Target, a DUF4258 domain-containing protein from Rhodobacterales: MTEPWSPTNATYAIREIGQHPALSLAYKVHATQRLLDRGITTSDVLYLLRNGYVYDDPSSATQHGYFRYKIQGKTPNSEGRDVAAVVVPNYNTKTVKVVTVMWVDEQSTCAGTI

Starting binder, a nanobody: EVQVVESGGGLVQPGGSLRLSCAASGFSGSFELYYIAWYRQAPGNQHERVAIIGPTGKAFYRDSVKGRFTISRDNAKNTGYLQMNSLKSEDTAVYYCATQGVPLGPNDEPRYYWGQGTQVTVSS

Co-folded model of the target and the binder:
């Protein structure tokens, strides 16, 4: 299955990576700051990778041949609030780079319009 | 060898207060670089996170305890605290302190360290 993935294929591919015993996660400094600012933990992100959904089309990552996907959903600690993470997966190495995290409802405000 | 020990649980009446302590020892590196969280579990229920405080001192609470519980930390003593006010019967549970490192770079897999728990019972 060749990248860029459709949202449906990205959902399944990222969940497969997130469940894989060789999974390796890396957090960009910006993502760590966003975790701290929101009380979102690495456990929430792992749960998202295993149980979340991709709805949007991918975008190109900075590095050629890599793509960004936004995976989102509820986590056990979110009390019904949706969390999202922007990730750059590598299916062959079972690695995921976490670029940023956010609450989904931050994106729907007038100040947070994409 | 990291150890986490909870204390301060007990029996209180509704409306009462308790202060839980979480003593941590055996860290390689600085305790101030860890999250401190309190979880609780009532019989038949899953663990739920009640509160978390990060290295910067920013705290976050479960909605059901906001305004009643306060998490704090004393990094000089390697200790976390949970002040529980206006206790209700639904707060009855075993309370667990947990610590987890903040991810500091690529492939950093923070370890969890949990205590054995302290019982809190809110009953007339």
């Amino acid at each position: 299955m060749t990248e860029p993935w459709s949202p449906t294929n990205a959902t399944y591919a990222i969940r497969e990576i997130g469940q894989h015993p060789a999974l390796s996660l890396a957090y960009k400094v910006h993502a760590t700051q966003r975790l701290l600012d929101r009380g979102i933990t690495t456990s929430d992100v792992l749960y998202l990778l295993r149980n979340g959904y991709v709805y949007d089309d991918p975008s190109s990552a900075t590095q050629h041949g890599y793509f960004r996907y936004k995976i989102q959903g509820k986590t056990p600690n979110s009390e019904g609030r949706d969390v999202a993470a922007v990730v750059v997966p590598n299916y062959n190495t079972k690695t995921v780079k976490v670029v940023t995290v956010m609450w989904v409802d931050e994106q729907s405000t007038c100040a947070g319009t994409i | 060898e990291v150890q986490v020990v909870e204390s301060g649980g007990g029996l209180v009446q509704p409306g009462g207060s308790l202060r839980l302590s979480c003593a941590a020892s055996g860290f390689s590196g600085s305790f101030e670089l860890y999250y401190i969280a309190w979880y609780r579990q009532a019989p038949g229920n899953q663990h739920e996170r009640v509160a978390i405080i990060g290295p910067t001192g920013k705290a976050f609470y479960r909605d059901s305890v906001k305004g009643r519980f306060t998490i704090s930390r004393d990094n000089a003593k390697n200790t976390g605290y949970l002040q529980m006010n206006s206790l209700k019967s639904e707060d009855t549970a075993v309370y667990y302190c947990a610590t987890q490192g903040v991810p500091l770079g690529p492939n950093d897999e923070p370890r969890y360290y949990w205590g054995q728990g302290t019982q809190v019972t809110v009953s007339s």

The site runs from a target strand (Ser24 to Tyr27) through a helix (Thr32 to Arg38) and a short loop (Gly39 to Thr41) into a helix beginning at Thr42, with Asn77 and Glu79 on another loop. The binder's CDR1 and CDR2 meet the first helix, CDR3 reaches the strand and Thr42, and the framework faces the loops. Numbering is sequential along each chain and follows no antibody scheme. All structures and outcomes here are computed, not measured.

## Variant 1

If we swap in Y35F/F60H/D108R, does the binder hold onto the target any differently?

Prediction: Yes, it holds less well than the starting design.

Binder Phe60 originally lies against target Asp37, Arg38 and Gly39, Tyr35 rests on target Leu36, and Asp108 grazes target Leu25. The variant has no reliable modelled pose. A smaller, more polar histidine may cover Phe60's patch poorly, but that replacement is not isolated.

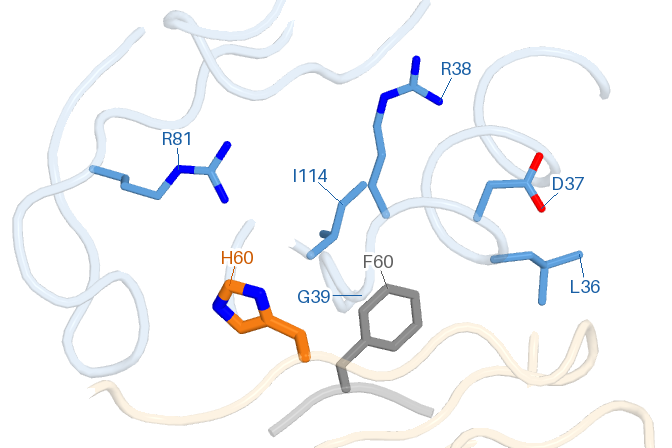
F60H, with the old side chain in gray, the new one in orange, and target residues including Asp37, Arg38 and Gly39 in blue. These views use one predicted model apiece and draw its polar contacts as dashes; the text goes by what most predictions agree on, which may be fewer bonds.

## Variant 2

Does F60L/Y61W/P106V compromise recognition of the target?

Prediction: Yes, recognition is compromised.

Binder Tyr61 and Pro106 only brush the target, so Phe60 is the main contact replaced. Leucine keeps its hydrophobicity but lacks its flat face, which may explain why no dependable pose emerges.

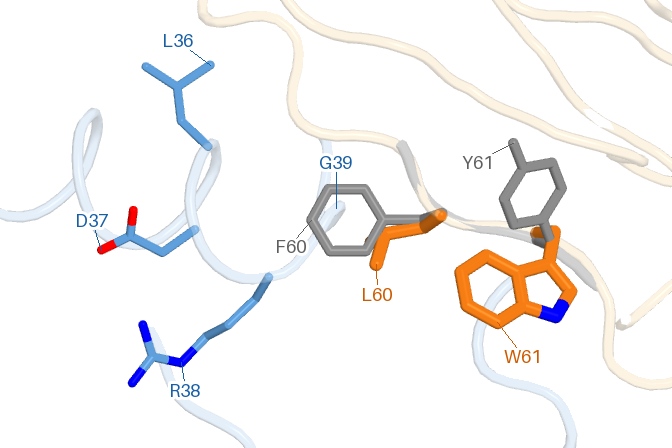
F60L/Y61W, overlaid on the earlier pose beside target Leu36 to Gly39.

## Variant 3

Pick the right word for the Y35W/F60Y variant's binding: stronger or weaker?

Prediction: Weaker.

Both binder positions stay aromatic, yet the variant cannot be placed with confidence. Tryptophan may crowd target Leu36, or the added hydroxyl may fit poorly near target Asp37 to Gly39.

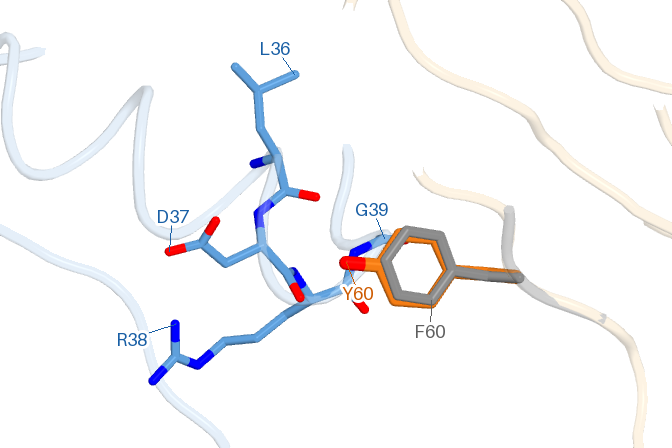
F60Y, overlaid on the earlier pose beside target Leu36 to Gly39.

## Variant 4

Does F60E/N107E/Y112N change the binder's hold?

Prediction: Yes, its hold loosens.

Binder Asn107 starts out hydrogen-bonded to target Ser24 and the Leu25 backbone, while Tyr112 skims target Ser43. The new contacts are uncertain, but exchanging the binder's Phe60 ring for a negative charge near target Asp37 is plausibly costly.

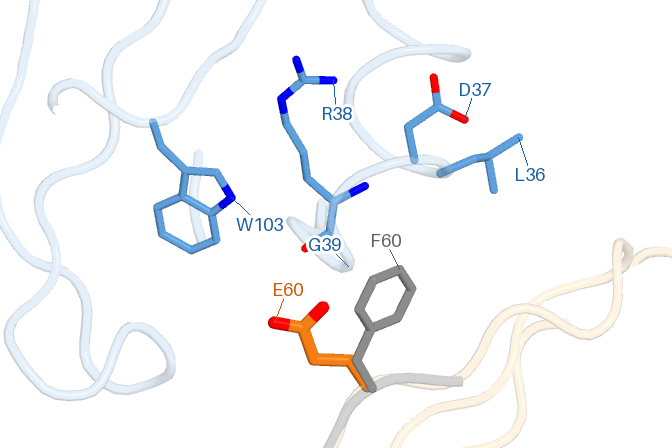
F60E, overlaid on the earlier pose with target Leu36 to Gly39 and Trp103.

## Variant 5

Does K58H/F60E/Y112H impair recognition?

Prediction: Yes, recognition suffers.

Again no trustworthy pose results. Besides the possible repulsion between binder Glu60 and target Asp37, histidine may be too short to keep binder Lys58's hydrogen bond to the Asp37 backbone.

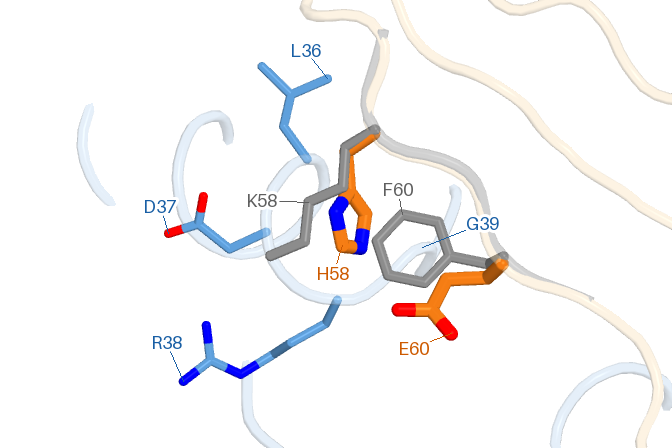
K58H/F60E, overlaid on the earlier pose beside target Leu36 to Gly39.

## Variant 6

Is binding stronger or weaker with P106G/N107T?

Prediction: Stronger, and this becomes the running best.

Binder position 107 gives up its hydrogen bonds to target Ser24 and Leu25. Its neighbor Asp108 takes over the backbone pairing with Leu25 and settles against target Tyr27. Glycine's flexibility may let CDR3 realign along the strand, although either replacement could be responsible.

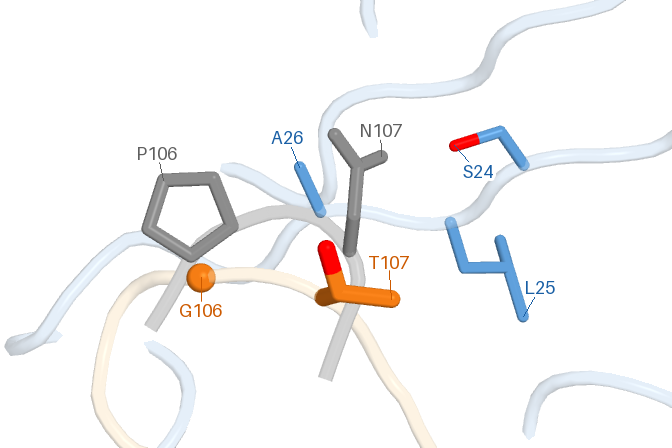
P106G/N107T beside target Ser24, Leu25 and Ala26.

## Variant 7

If we add Y35F/K58R/Q100E/D108R, does the binder hold on any differently?

Prediction: Yes, it holds on better, and all four replacements carry forward.

Binder Gln100 hydrogen-bonds to target Thr42 and Ser43; Glu100 also reaches their backbone and Thr41. A carboxylate suits the exposed amide groups at the start of a helix, making this a likely, though unisolated, source of the gain.

Binder Phe35 keeps Tyr35's packing against target Leu36 and Thr41 but loses its hydrogen bond to the Ile40 backbone. Arg58 preserves the bond to target Asp37, and Arg108 retains the pairing with target Leu25 while releasing Tyr27 and Thr42. Since Y35F/D108R is tolerated here, F60H looks the likelier problem in variant 1.

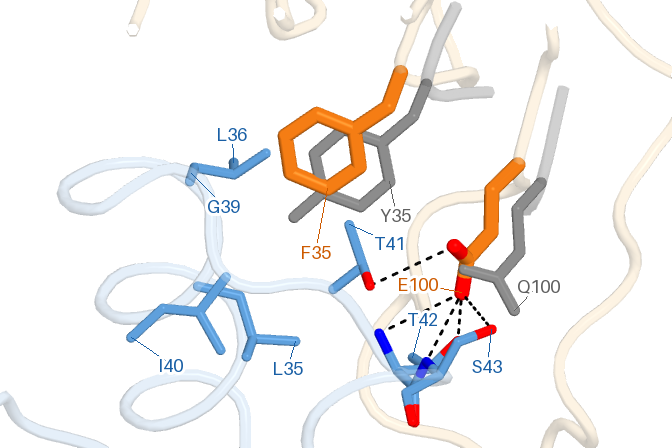
Y35F/Q100E with target Leu36 and Ile40 to Ser43.

## Variant 8

Does P55S/Y61E/V102R/T107F compromise recognition?

Prediction: Yes, severely, compared with the running best.

Binder Pro55 and Val102 both press against target Leu36. Ser55 only grazes it and Arg102 leaves it, suggesting that this hydrophobic side chain needs nonpolar partners. Binder Phe60 also loses target Asp37, and Pro103 loses its hydrogen bond to target Thr32. New packing, including binder Phe107 on target Ala26, does not compensate.

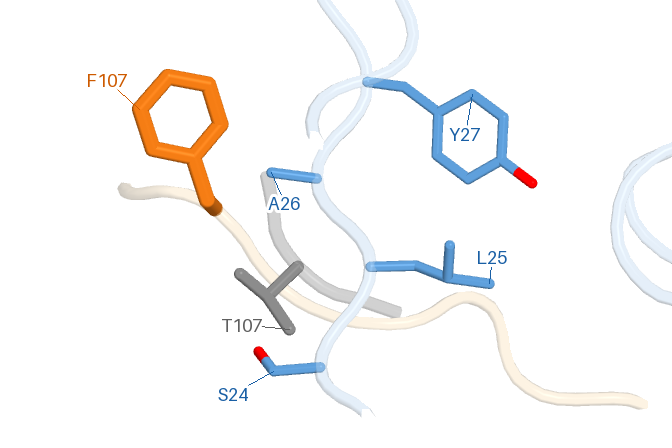
T107F beside target Ser24 to Tyr27.

## Variant 9

Which word fits binding by F35L/E100A/G105F/T107F: stronger or weaker?

Prediction: Much weaker.

Binder Ala100 cannot make glutamate's hydrogen bonds to target Thr41 through Ser43, and Leu35 loses the ring's contact with target Leu36 and Thr41. The new phenylalanines reach target Val29 and Ala26, but peripheral packing apparently cannot repay these central losses.

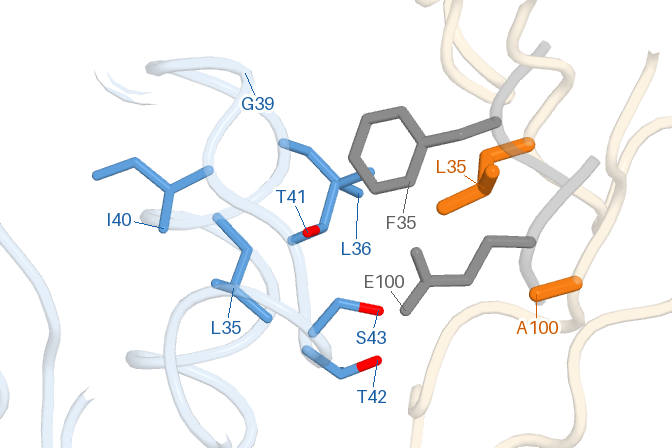
F35L/E100A with target Leu36 and Thr41 to Ser43.

## Variant 10

With F35D/Y61H/G105H, does the binder hold the target any differently?

Prediction: Yes, it holds far less well.

No convincing pose is found. Binder Tyr61 and Gly105 have little contact to lose, so suspicion falls on Asp35, which puts a charge where a ring covered target Leu36 and Thr41.

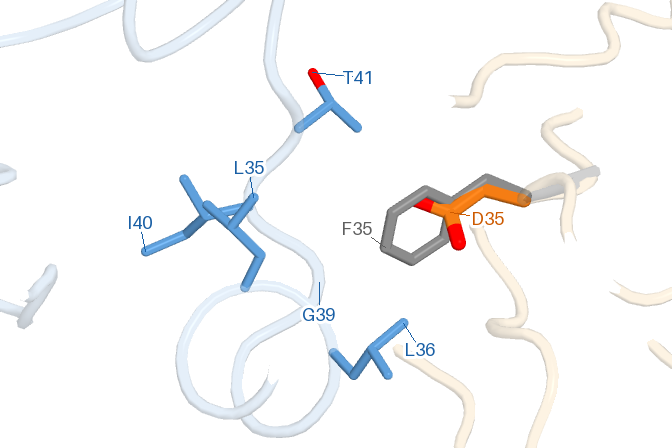
F35D, overlaid on the earlier pose near target Leu36, Ile40 and Thr41.

## Variant 11

Is recognition compromised by F60H/V102A?

Prediction: Yes, greatly.

Both replacements shrink binder side chains that pack around the first target helix, Val102 at Leu36 and Phe60 at Asp37 to Gly39. Thinning both contacts may be why the model cannot settle on a pose.

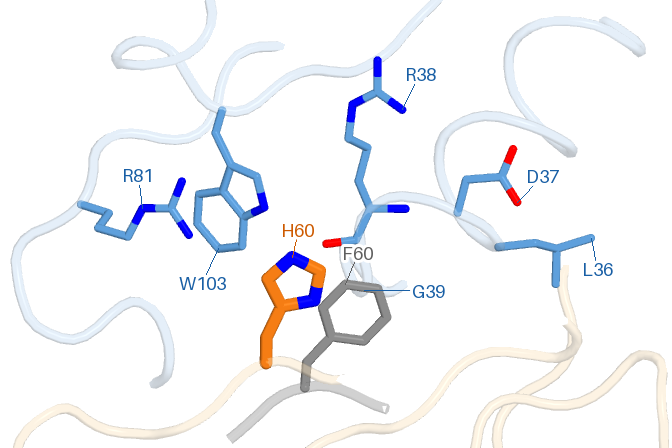
F60H with target Leu36 to Gly39, Arg81 and Trp103.

## Variant 12

Stronger or weaker: how does F60D/E100N/P103W/Y112T bind?

Prediction: Far weaker.

Along with its Phe60 ring and Glu100 charge, the binder gives up Tyr112, which rests on target Ser43, and Pro103, which nestles among target Tyr27, Leu35 and Thr42. Tryptophan may be too large there, but without a reliable pose the causes cannot be separated.

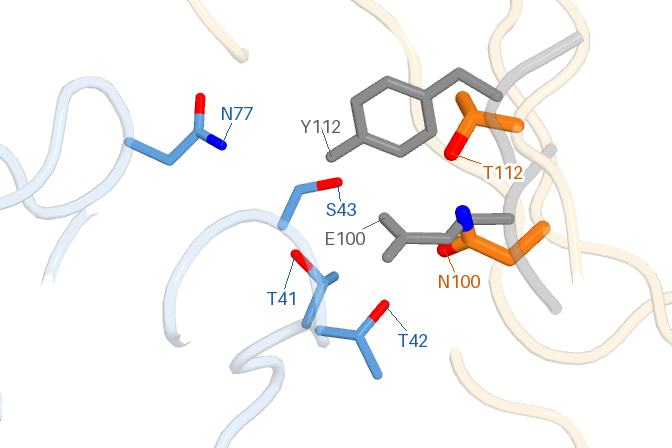
E100N/Y112T, overlaid on the earlier pose with target Thr41 to Ser43 and Asn77.

## Variant 13

Does swapping in F60Y/Y61N/E100M/T107S alter the binder's hold?

Prediction: Yes, it loses much of its hold.

Binder Met100 has roughly glutamate's reach but cannot reproduce its hydrogen bonds to target Thr41 through Ser43. Tyr60 may add to the cost, as suspected in variant 3. The new pose is too uncertain to confirm either idea.

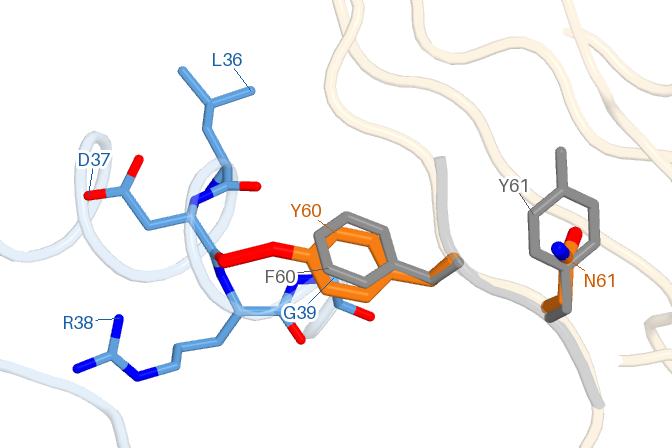
F60Y/Y61N beside target Leu36 to Gly39.

## Variant 14

Does T56N/G101L/L104Y compromise recognition?

Prediction: No, recognition improves, and this becomes the running best.

Binder Leu104 has no lasting target contact, whereas Tyr104 lies against target Thr32. Binder Asn56 only brushes target Leu36, and Leu101, like the glycine before it, grazes target Thr42. The ring's added packing is the most visible explanation, though the other replacements could help shape the loops.

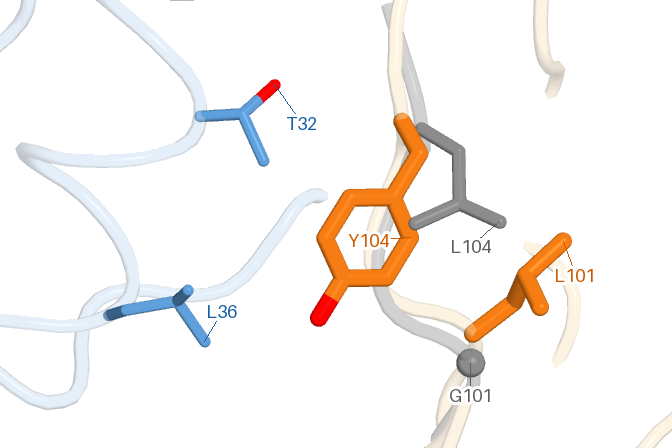
G101L/L104Y with target Thr32 and Leu36.

## Variant 15

Pick the word for binding by E100H/P103L/R108L: stronger or weaker?

Prediction: Much weaker.

Binder His100 touches target Thr41 but makes none of glutamate's hydrogen bonds, and Leu103 loses proline's packing against target Leu35 and Thr42. The binder shifts, its Arg49 losing the bond to target Gly39 and its Tyr104 leaving target Thr32. This suggests that the replaced residues help position the whole interface.

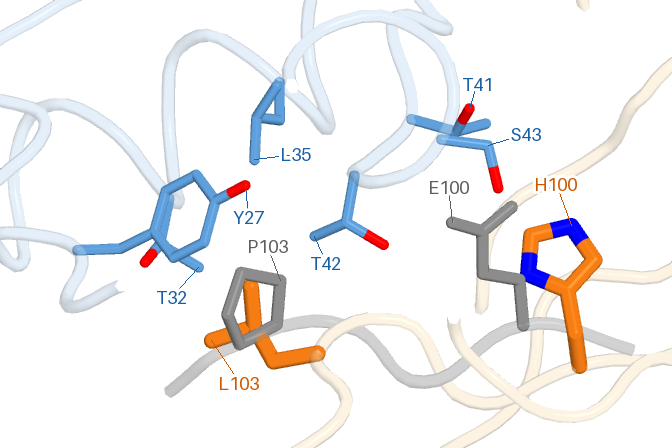
E100H/P103L with target Tyr27, Thr32, Leu35 and Thr41 to Ser43.

## Variant 16

If we swap in F60H/T107R/P110A/R111D, does the hold change?

Prediction: Yes, it weakens sharply.

Binder His60 hydrogen-bonds to the backbone of target Asp37 and Gly39 but no longer packs against Asp37. Binder Ala110 loses proline's contact with target Thr42 and Leu46, while positions 107 and 111 make little or no contact either way. The new hydrogen bonds seem not to offset the lost packing.

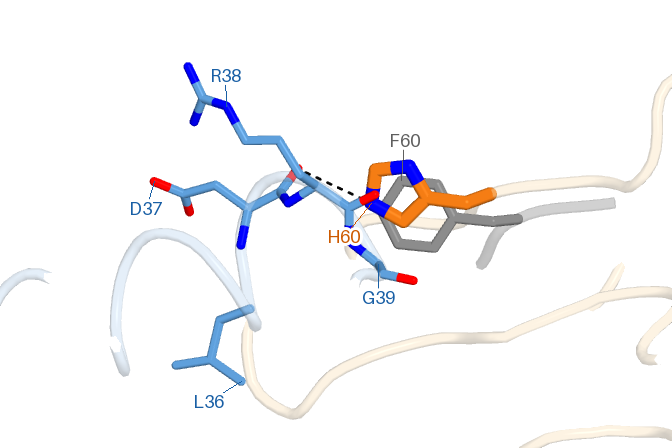
F60H beside target Leu36 to Gly39.

## What this target wants

The best design is variant 14, which carries Y35F/T56N/K58R/Q100E/G101L/L104Y/P106G/N107T/D108R. Its interface is modelled with confidence, and it is predicted to bind far better than the start.

Its sequence: EVQVVESGGGLVQPGGSLRLSCAASGFSGSFELYFIAWYRQAPGNQHERVAIIGPNGRAFYRDSVKGRFTISRDNAKNTGYLQMNSLKSEDTAVYYCATELVPYGGTREPRYYWGQGTQVTVSS

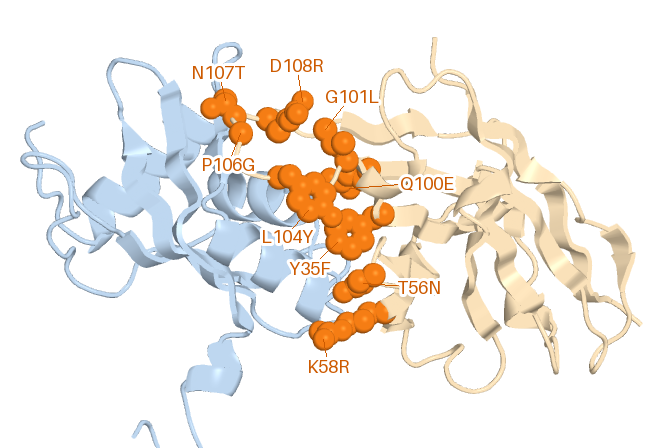
The final complex, with the target in pale blue, the binder in pale orange and side chains that differ from the start as orange spheres.

Because replacements always come in groups, the preference at each position is an inference. The predictions favor glutamate at binder position 100, hydrogen-bonded to target Thr41, Thr42 and Ser43, and nonpolar cover for target Leu36 from binder Phe35, Pro55 and Val102. They also favor phenylalanine at binder position 60, against target Asp37 to Gly39, since every variant that replaces it fares worse.

Around this core, the favored binder keeps compact prolines at 103 and 110, a flexible glycine at 106, and a tyrosine at 104 against target Thr32. Binder Arg49, Arg58 and Arg62 form salt bridges with target Asp44, Asp37 and Glu79, respectively.

The predictions argue against removing the carboxylate at binder position 100, putting charged or smaller side chains in the cover over target Leu36, and trading central contacts for extra packing along the target strand.